# Substitutions in a nanobody against the phosphatase Wzb

The nanobody covers a patch of Wzb, the low molecular weight protein-tyrosine-phosphatase of Escherichia coli O157:H7, where the two ends of the target chain meet a helix, strand residues and nearby loops. All structures and effects on binding described here come from computational prediction, not from experiment.

Target sequence: MFNNILVVCVGNICRSPTAERLLQRYHPELKVESAGLGALVGKGADPTAISVAAEHQLSLEGHCARQISRRLCRNYDLILTMEKRHIERLCEMAPEMRGKVMLFGHWDNECEIPDPYRKSRETFAAVYTLLERSARQWAQALNAEQV

Starting nanobody: QVQLVESGGGLVQPGGSLRLSCVASGFTFDSGPLDIMGWFRQAPGKEREGLSRIKLVAPSGTSYSDSVKGRFTISRDNAKNTVYLQMNSLKPEDTAVYYCARITLTPGGRWEIDYWGQGTQVTVSS

The predicted pose of the binder on its target:
């Protein structure tokens, strides 16, 4: 029932590419993609995000940042954002999407996932841990079809 | 308080059709991205079985059990807070009490039914 997932951050280079690939890893049958509210369109993932993900054998290769739009959002069953203010920005653009937008950290006490952009490697590693935990929780939740 | 109220049951001959309605109150269909409505039935002496499910938010998504696929159609009208089950080509073995239910994702990562309707009787008999 929920097969097409969009993960959203601002730039689409640090948080959402990592979250996309983690969720895809833990749930191979989903179609997981990402986009940004203010994307650095055409750029690959942030070099520090790539390096941190590589330590966990996760490739961010082939990522190409893209801008979210109202039309894009219509193609997805669920939209996952990093911060509560991202939900607000998305709903200002496309109010009809409110019914399918949740935090990526929903299952982790509604944890917001901070932006590591231009911060230390340690910050990127901490963000990776948050993303991985939430991705596992989403993969488990979306795999439960036994009702 | 959430309530689900089924209607549209009754007596019908084999090969006939019925349309069931389930009116929801205490929540709106567009308030929860993971909420699903389902139709279930329970024949006398049998366990309750799932028939069909529908997502409450676009894009639309439905599923059907093998026993009803091709004969039954689930639909919704969010403006009326209502889910429907169109039942065609009815057979005597479709005789049961029909329930609607809300299906939600629990904090533990499990899909569970959190509310049931009271049920409506469908009898298929010549």
């Amino acid at each position: 029932m929920f097969n097409n997932i969009l993960v959203v951050c601002v730039g689409n280079i640090c948080r959402s590419p990592t979250a996309e690939r983690l969720l895809q890893r833990y749930h191979p049958e989903l179609k997981v993609e990402s986009a940004g509210l203010g994307a650095l369109v055409g750029k690959g993932a942030d070099p520090t995000a790539i390096s941190v993900a590589a330590e966990h054998q996760l490739s961010l290769e082939g990522h190409c940042a893209r801008q979210i739009s109202r039309r894009l959002c219509r193609n997805y069953d669920l939209i996952l954002t990093m911060e509560k203010r991202h939900i607000e920005r998305l709903c200002e653009m496309a109010p009809e999407m409110r019914g399918k937008v949740m935090l990526f950290g929903h299952w982790d006490n509604e944890c917001e996932i901070p932006d590591p952009y231009r911060k230390s490697r340690e910050t990127f590693a901490a963000v990776y841990t948050l993303l991985e935990r939430s991705a596992r929780q989403w993969a488990q939740a979306l795999n439960a079809e036994q009702v | 308080q959430v309530q689900l109220v089924e209607s549209g049951g009754g007596l019908v001959q084999p090969g006939g059709s019925l349309r069931l309605s389930c009116v929801a109150s205490g929540f709106t269909f567009d308030s929860g991205p993971l909420d699903i409505m389902g139709w279930f039935r329970q024949a006398p002496g049998k366990e309750r079985e799932g028939l069909s499910r529908i997502k409450l938010v676009a894009p639309s998504g439905t599923s059907y059990s093998d026993s009803v696929k091709g004969r039954f159609t689930i639909s919704r009208d969010n403006a009326k807070n209502t889910v429907y089950l169109q039942m065609n080509s009815l057979k005597p073995e479709d005789t049961a009490v029909y329930y609607c239910a809300r299906i939600t994702l629990t904090p533990g990562g499990r899909w569970e039914i959190d509310y049931w309707g009271q049920g409506t009787q469908v009898t298929v008999s010549s």

Numbering is sequential along each chain and follows no antibody scheme. Each mutant is built on, and compared with, the best design so far, called the template.

## Gly109Leu/Ile113Val

Predicted binding for Gly109Leu/Ile113Val is stronger than for the starting template. In the binder's CDR3 loop, Gly109 only grazes the target helix, whereas leucine lies against the target's Trp107, Gln137 and Gln140. Shortening Ile113 gives up its contact with target Val147. The added nonpolar surface at 109 plausibly outweighs that loss, although neither substitution is tested alone. Both are carried forward.

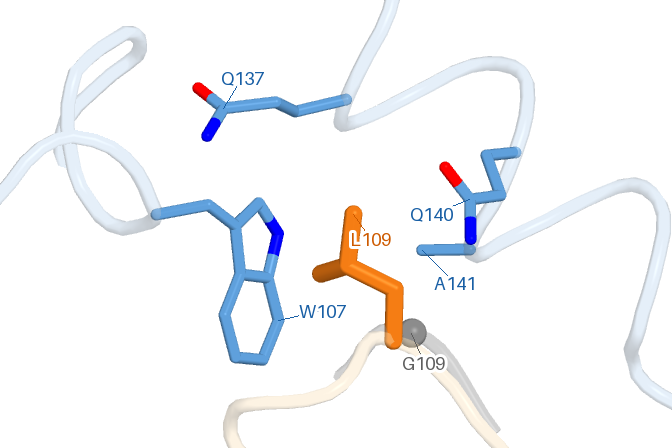
Gly109Leu, with the old side chain in gray, the new one in orange and target Trp107, Gln137, Gln140 and Ala141 in blue. These views use one predicted model apiece and draw its polar contacts as dashes; some don't hold up in repeat predictions, and the text doesn't count them.

## Ile36Ala/Lys55Asn/Leu109Gly

Ile36Ala/Lys55Asn/Leu109Gly makes the nanobody bind worse in the model. In CDR1, Ala36 loses isoleucine's hold on target Met1 and Phe2, and in CDR2, Asn55 drops the salt bridge to target Asp77. Gly109 exchanges leucine's packing for a backbone hydrogen bond to target Glu145. All three side chains shrink, so lost contact is a likely cause, but the blame cannot be divided. The template stays.

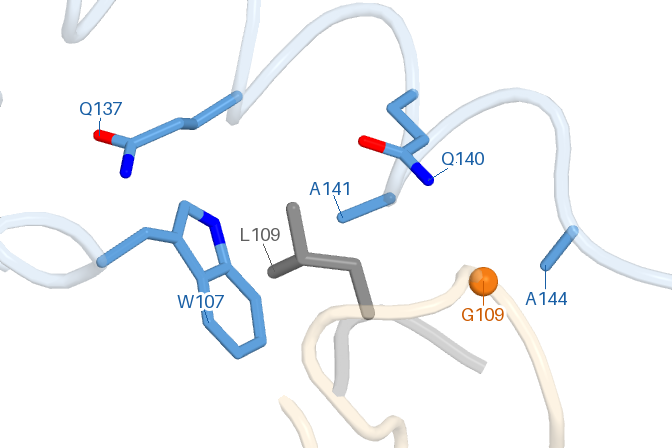
Leu109Gly beside target Trp107, Gln137, Gln140, Ala141 and Ala144.

## Lys55Arg

When modelled, Lys55Arg neither helps nor hurts binding. Arginine keeps the salt bridge to target Asp77, adds a hydrogen bond to its backbone and reaches target Met1. Losses elsewhere, including the contact between binder Leu34 and target Trp138, may offset these gains. The template retains lysine.

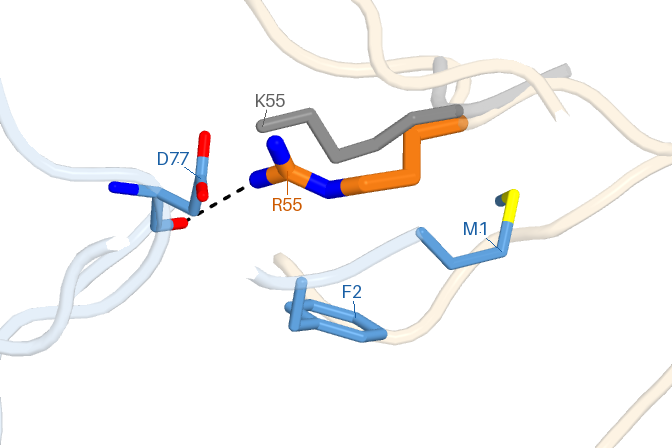
Lys55Arg with target Met1, Phe2 and Asp77.

## Pro33Ala

With Pro33Ala, predicted binding goes up. This CDR1 proline rests against target Gly99, Lys100 and Met102. Alanine stays against the latter two and forms a backbone-to-backbone hydrogen bond with Gly99. Proline lacks an amide hydrogen and restricts the backbone, so replacing it probably lets the two loops pair more comfortably. Ala33 joins the template.

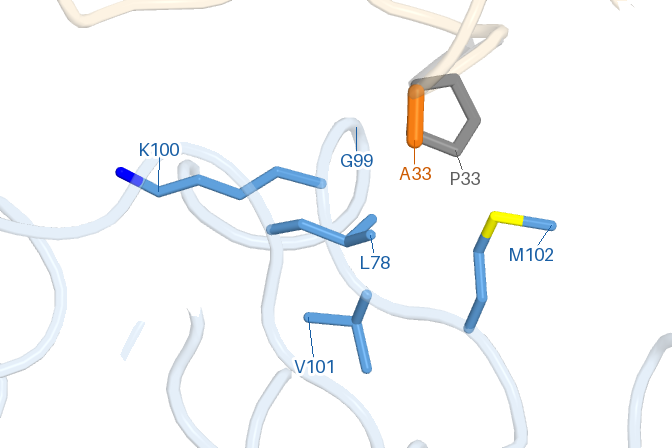
Pro33Ala among target Leu78, Gly99, Lys100, Val101 and Met102.

## Ser31Thr

For binding to Wzb, Ser31Thr is predicted to be beneficial. Neither residue makes lasting contact with the target from this CDR1 position, so the contacts do not explain the gain. Thr31 is kept.

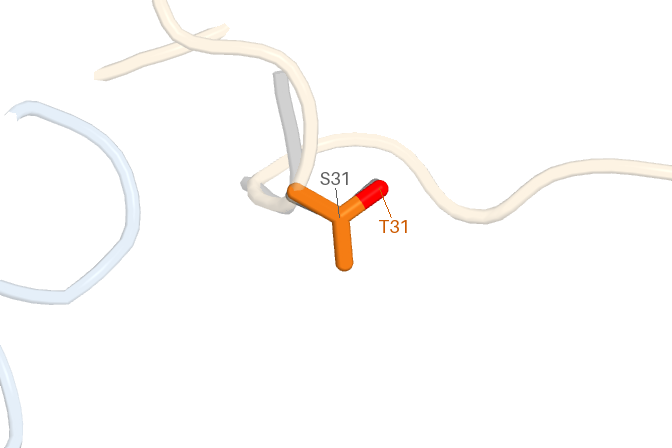
Ser31Thr, with no target residue near enough to draw.

## Lys55Asn

The Lys55Asn mutant looks like a worse binder than the template in the prediction. Lysine lies along target Met1 and Phe2 and pairs its charge with Asp77, while the short, neutral asparagine retains only Phe2. Binder Leu34 also loses target Leu78 and Trp138. New hydrogen bonds elsewhere apparently fail to compensate, suggesting that reach, charge or both matter at 55. The substitution is dropped.

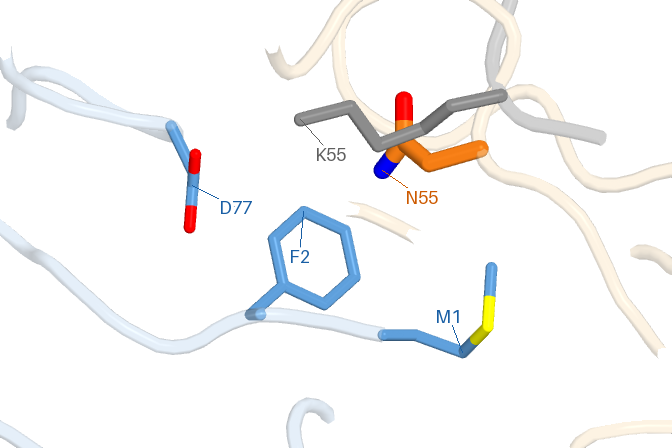
Lys55Asn with target Met1, Phe2 and Asp77.

## Leu34Met/Arg53Phe/Leu105Phe

Computed binding strength for Leu34Met/Arg53Phe/Leu105Phe is far lower than for the template. Before the change, Leu34 in CDR1 nestles among the target's hydrophobic Phe2, Leu78, Met102, Trp107 and Trp138. Arg53 in CDR2 touches both target termini and hydrogen-bonds to the backbone of Gln146, and Leu105 in CDR3 meets target Trp107 and Ala141.

The mutant cannot be placed reliably on Wzb. Rigid aromatic rings may fit these sites poorly, but no single substitution can be held responsible. None is kept.

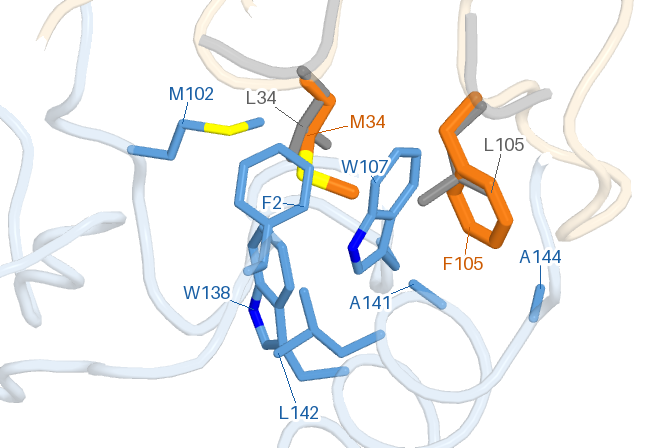
Leu34Met and Leu105Phe with target residues including Phe2, Met102, Trp107, Trp138 and Ala141.

## Ala33Thr

Ala33Thr is expected to make the nanobody bind far worse. Threonine merely brushes target Gly99, losing alanine's backbone hydrogen bond and its contacts with target Lys100 and Met102. Threonine does have an amide hydrogen, so the likelier problem is its branched side chain holding the loops apart. Alanine, smaller than both threonine and proline, remains.

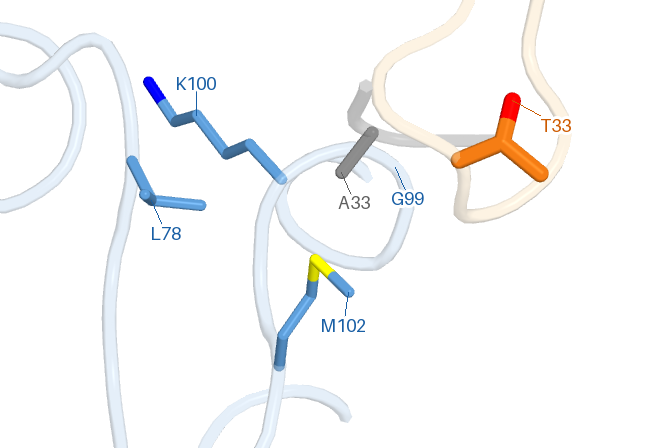
Ala33Thr beside target Leu78, Gly99, Lys100 and Met102.

## Gly32Asp/Ile36Leu/Lys55Arg

In the model, Gly32Asp/Ile36Leu/Lys55Arg helps binding. Asp32 in CDR1, like the glycine before it, hardly meets the target, and Leu36 keeps target Met1 but releases Phe2. Arg55 lies against target Asp77 and hydrogen-bonds to its backbone in place of lysine's salt bridge. Because Lys55Arg alone is neutral on an earlier template, the gain may depend on its companions or on the changed surroundings. All three enter the template.

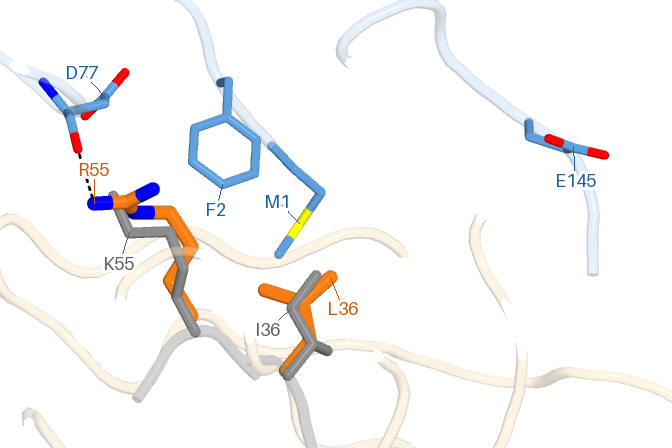
Lys55Arg and Ile36Leu with target Met1, Phe2, Asp77 and Glu145.

## Asp30Leu/Leu105Gln/Thr106Trp

With Asp30Leu/Leu105Gln/Thr106Trp, predicted binding falls sharply. In the template, Asp30 and Thr106 only skim target Gly99 and Trp107 respectively, while Leu105 sits against target Trp107 and Ala141. The mutant has no trustworthy bound arrangement. Polar glutamine at a hydrophobic site, with a bulky tryptophan next to it, could disrupt CDR3, though the effects are not separated. The template is unchanged.

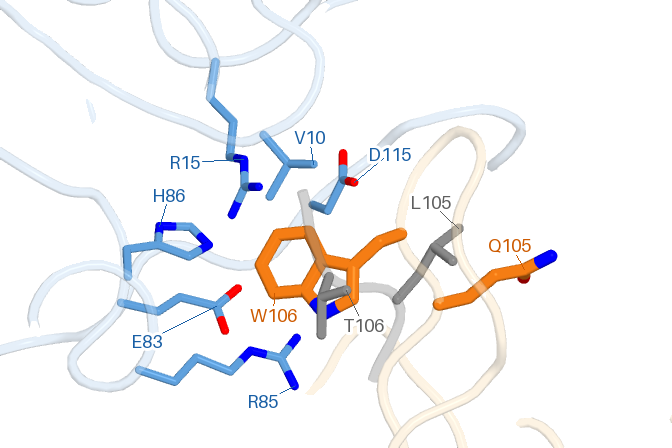
Thr106Trp and Leu105Gln, with the old binder laid onto the new pose, near target Val10, Arg15, Glu83, Arg85, His86 and Asp115.

## Arg55Lys/Gly108Ser/Leu109Ile

For computed binding, Arg55Lys/Gly108Ser/Leu109Ile is neutral. Lys55 trades the backbone hydrogen bond with target Asp77 for a salt bridge, and Ser108 in CDR3, like glycine, only grazes target Gln140. Ile109 covers the same target residues as leucine. These swaps largely preserve the local chemistry, which may explain the tie. They are not carried forward.

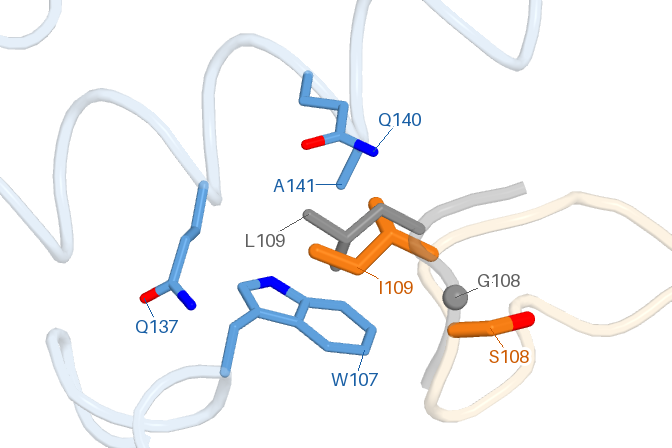
Leu109Ile and Gly108Ser with target Trp107, Gln137, Gln140 and Ala141.

## Gly61Ser

The modelled Gly61Ser mutant looks like a better binder than the template. Serine turns a glancing CDR2 contact with target Met1 into a firmer one. A small side chain may help enclose the target's N-terminus, although other contacts lapse, including those of binder Val57 and Ala58 with target Lys100. Ser61 is adopted.

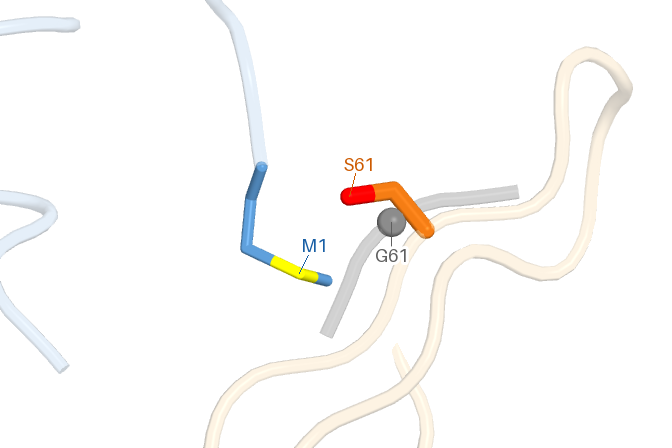
Gly61Ser next to target Met1.

## Asp30Gln

Predicted binding strength for Asp30Gln seems level with the template. Both side chains sit at the fringe of the interface, scarcely reaching target Gly99, so the charge here probably matters little. The template keeps Asp30.

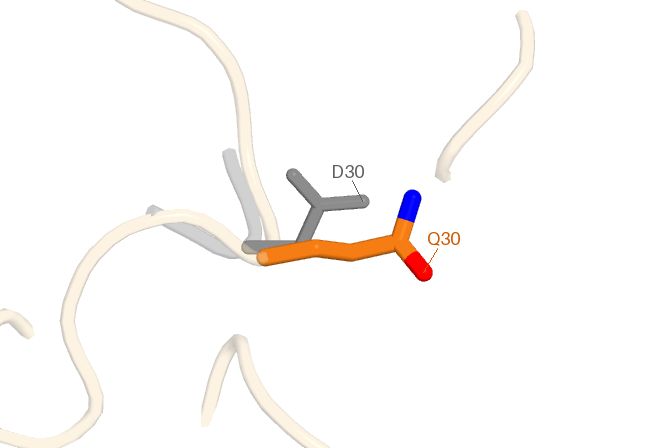
Asp30Gln, with no target residue close enough to show.

## Arg55His

Arg55His makes the nanobody bind far worse, according to the prediction. Arginine spans target Met1 and Asp77 and hydrogen-bonds to the latter's backbone, but with histidine the model finds no dependable placement. Histidine is shorter and mostly uncharged at neutral pH, so this result, like that for asparagine, suggests a need for a long, basic side chain. Arg55 stays.

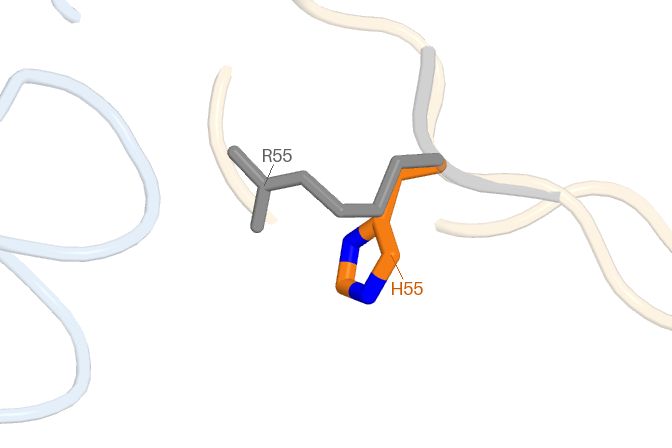
Arg55His, with the old binder laid onto the new pose and no target residue near enough to draw.

## Asp30Gly/Asp35Ile/Gly108Ser

Evaluated computationally, Asp30Gly/Asp35Ile/Gly108Ser helps binding. In CDR1, position 30 remains marginal and position 35 makes no sustained target contact before or after. Ser108 goes beyond glycine's light touch to form a backbone hydrogen bond to target Gln140, and binder Val57 and Ala58 regain target Lys100. Ser108 lacks that bond in the earlier neutral mutant, so it cannot take the credit alone. All three substitutions are kept.

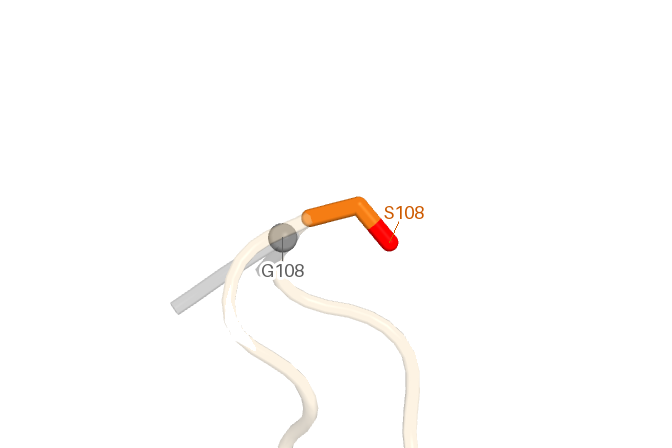
Gly108Ser, with no target residue close enough to be drawn.

## The resulting design

The best design overall carries Asp30Gly/Ser31Thr/Gly32Asp/Pro33Ala/Asp35Ile/Ile36Leu/Lys55Arg/Gly61Ser/Gly108Ser/Gly109Leu/Ile113Val. It is predicted to bind far better than the starting nanobody, and its interface is modelled with confidence.

Final sequence: QVQLVESGGGLVQPGGSLRLSCVASGFTFGTDALILMGWFRQAPGKEREGLSRIRLVAPSSTSYSDSVKGRFTISRDNAKNTVYLQMNSLKPEDTAVYYCARITLTPSLRWEVDYWGQGTQVTVSS

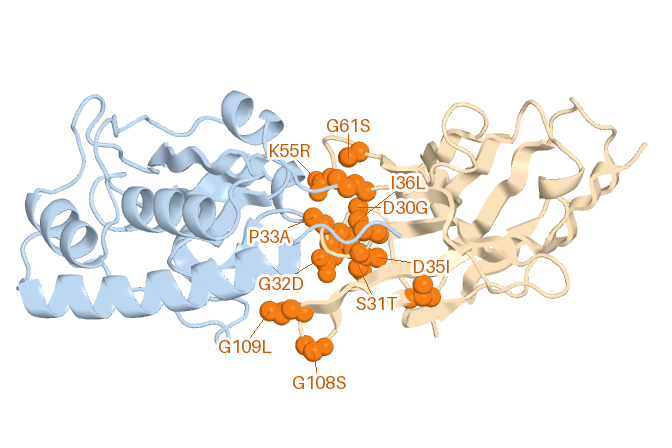
The final complex, with Wzb in pale blue, the nanobody in pale orange and side chains that differ from the start as orange spheres.

## What Wzb wants from a binder

The predictions favor aliphatic side chains over the target's hydrophobic patch: binder Leu34 among target Phe2, Leu78, Met102, Trp107 and Trp138, and binder Leu105 plus leucine or isoleucine at 109 against target Trp107 and Ala141. These positions change only in combination, so their individual needs are inferred. Binder Trp111, never varied, links target Phe2 to the Ala141 backbone.

The clearest preferences come from single substitutions. Binder position 33 does best with a small alanine whose backbone can pair with target Gly99. Position 55 suits arginine or lysine reaching target Asp77, and position 61 benefits from serine against target Met1. Threonine at 31 is also favored, for no evident reason in the contacts.

The predictions argue against threonine or proline at 33, asparagine or histidine at 55, and combinations that strip side chains from the interface or replace Leu105 with an aromatic or polar residue.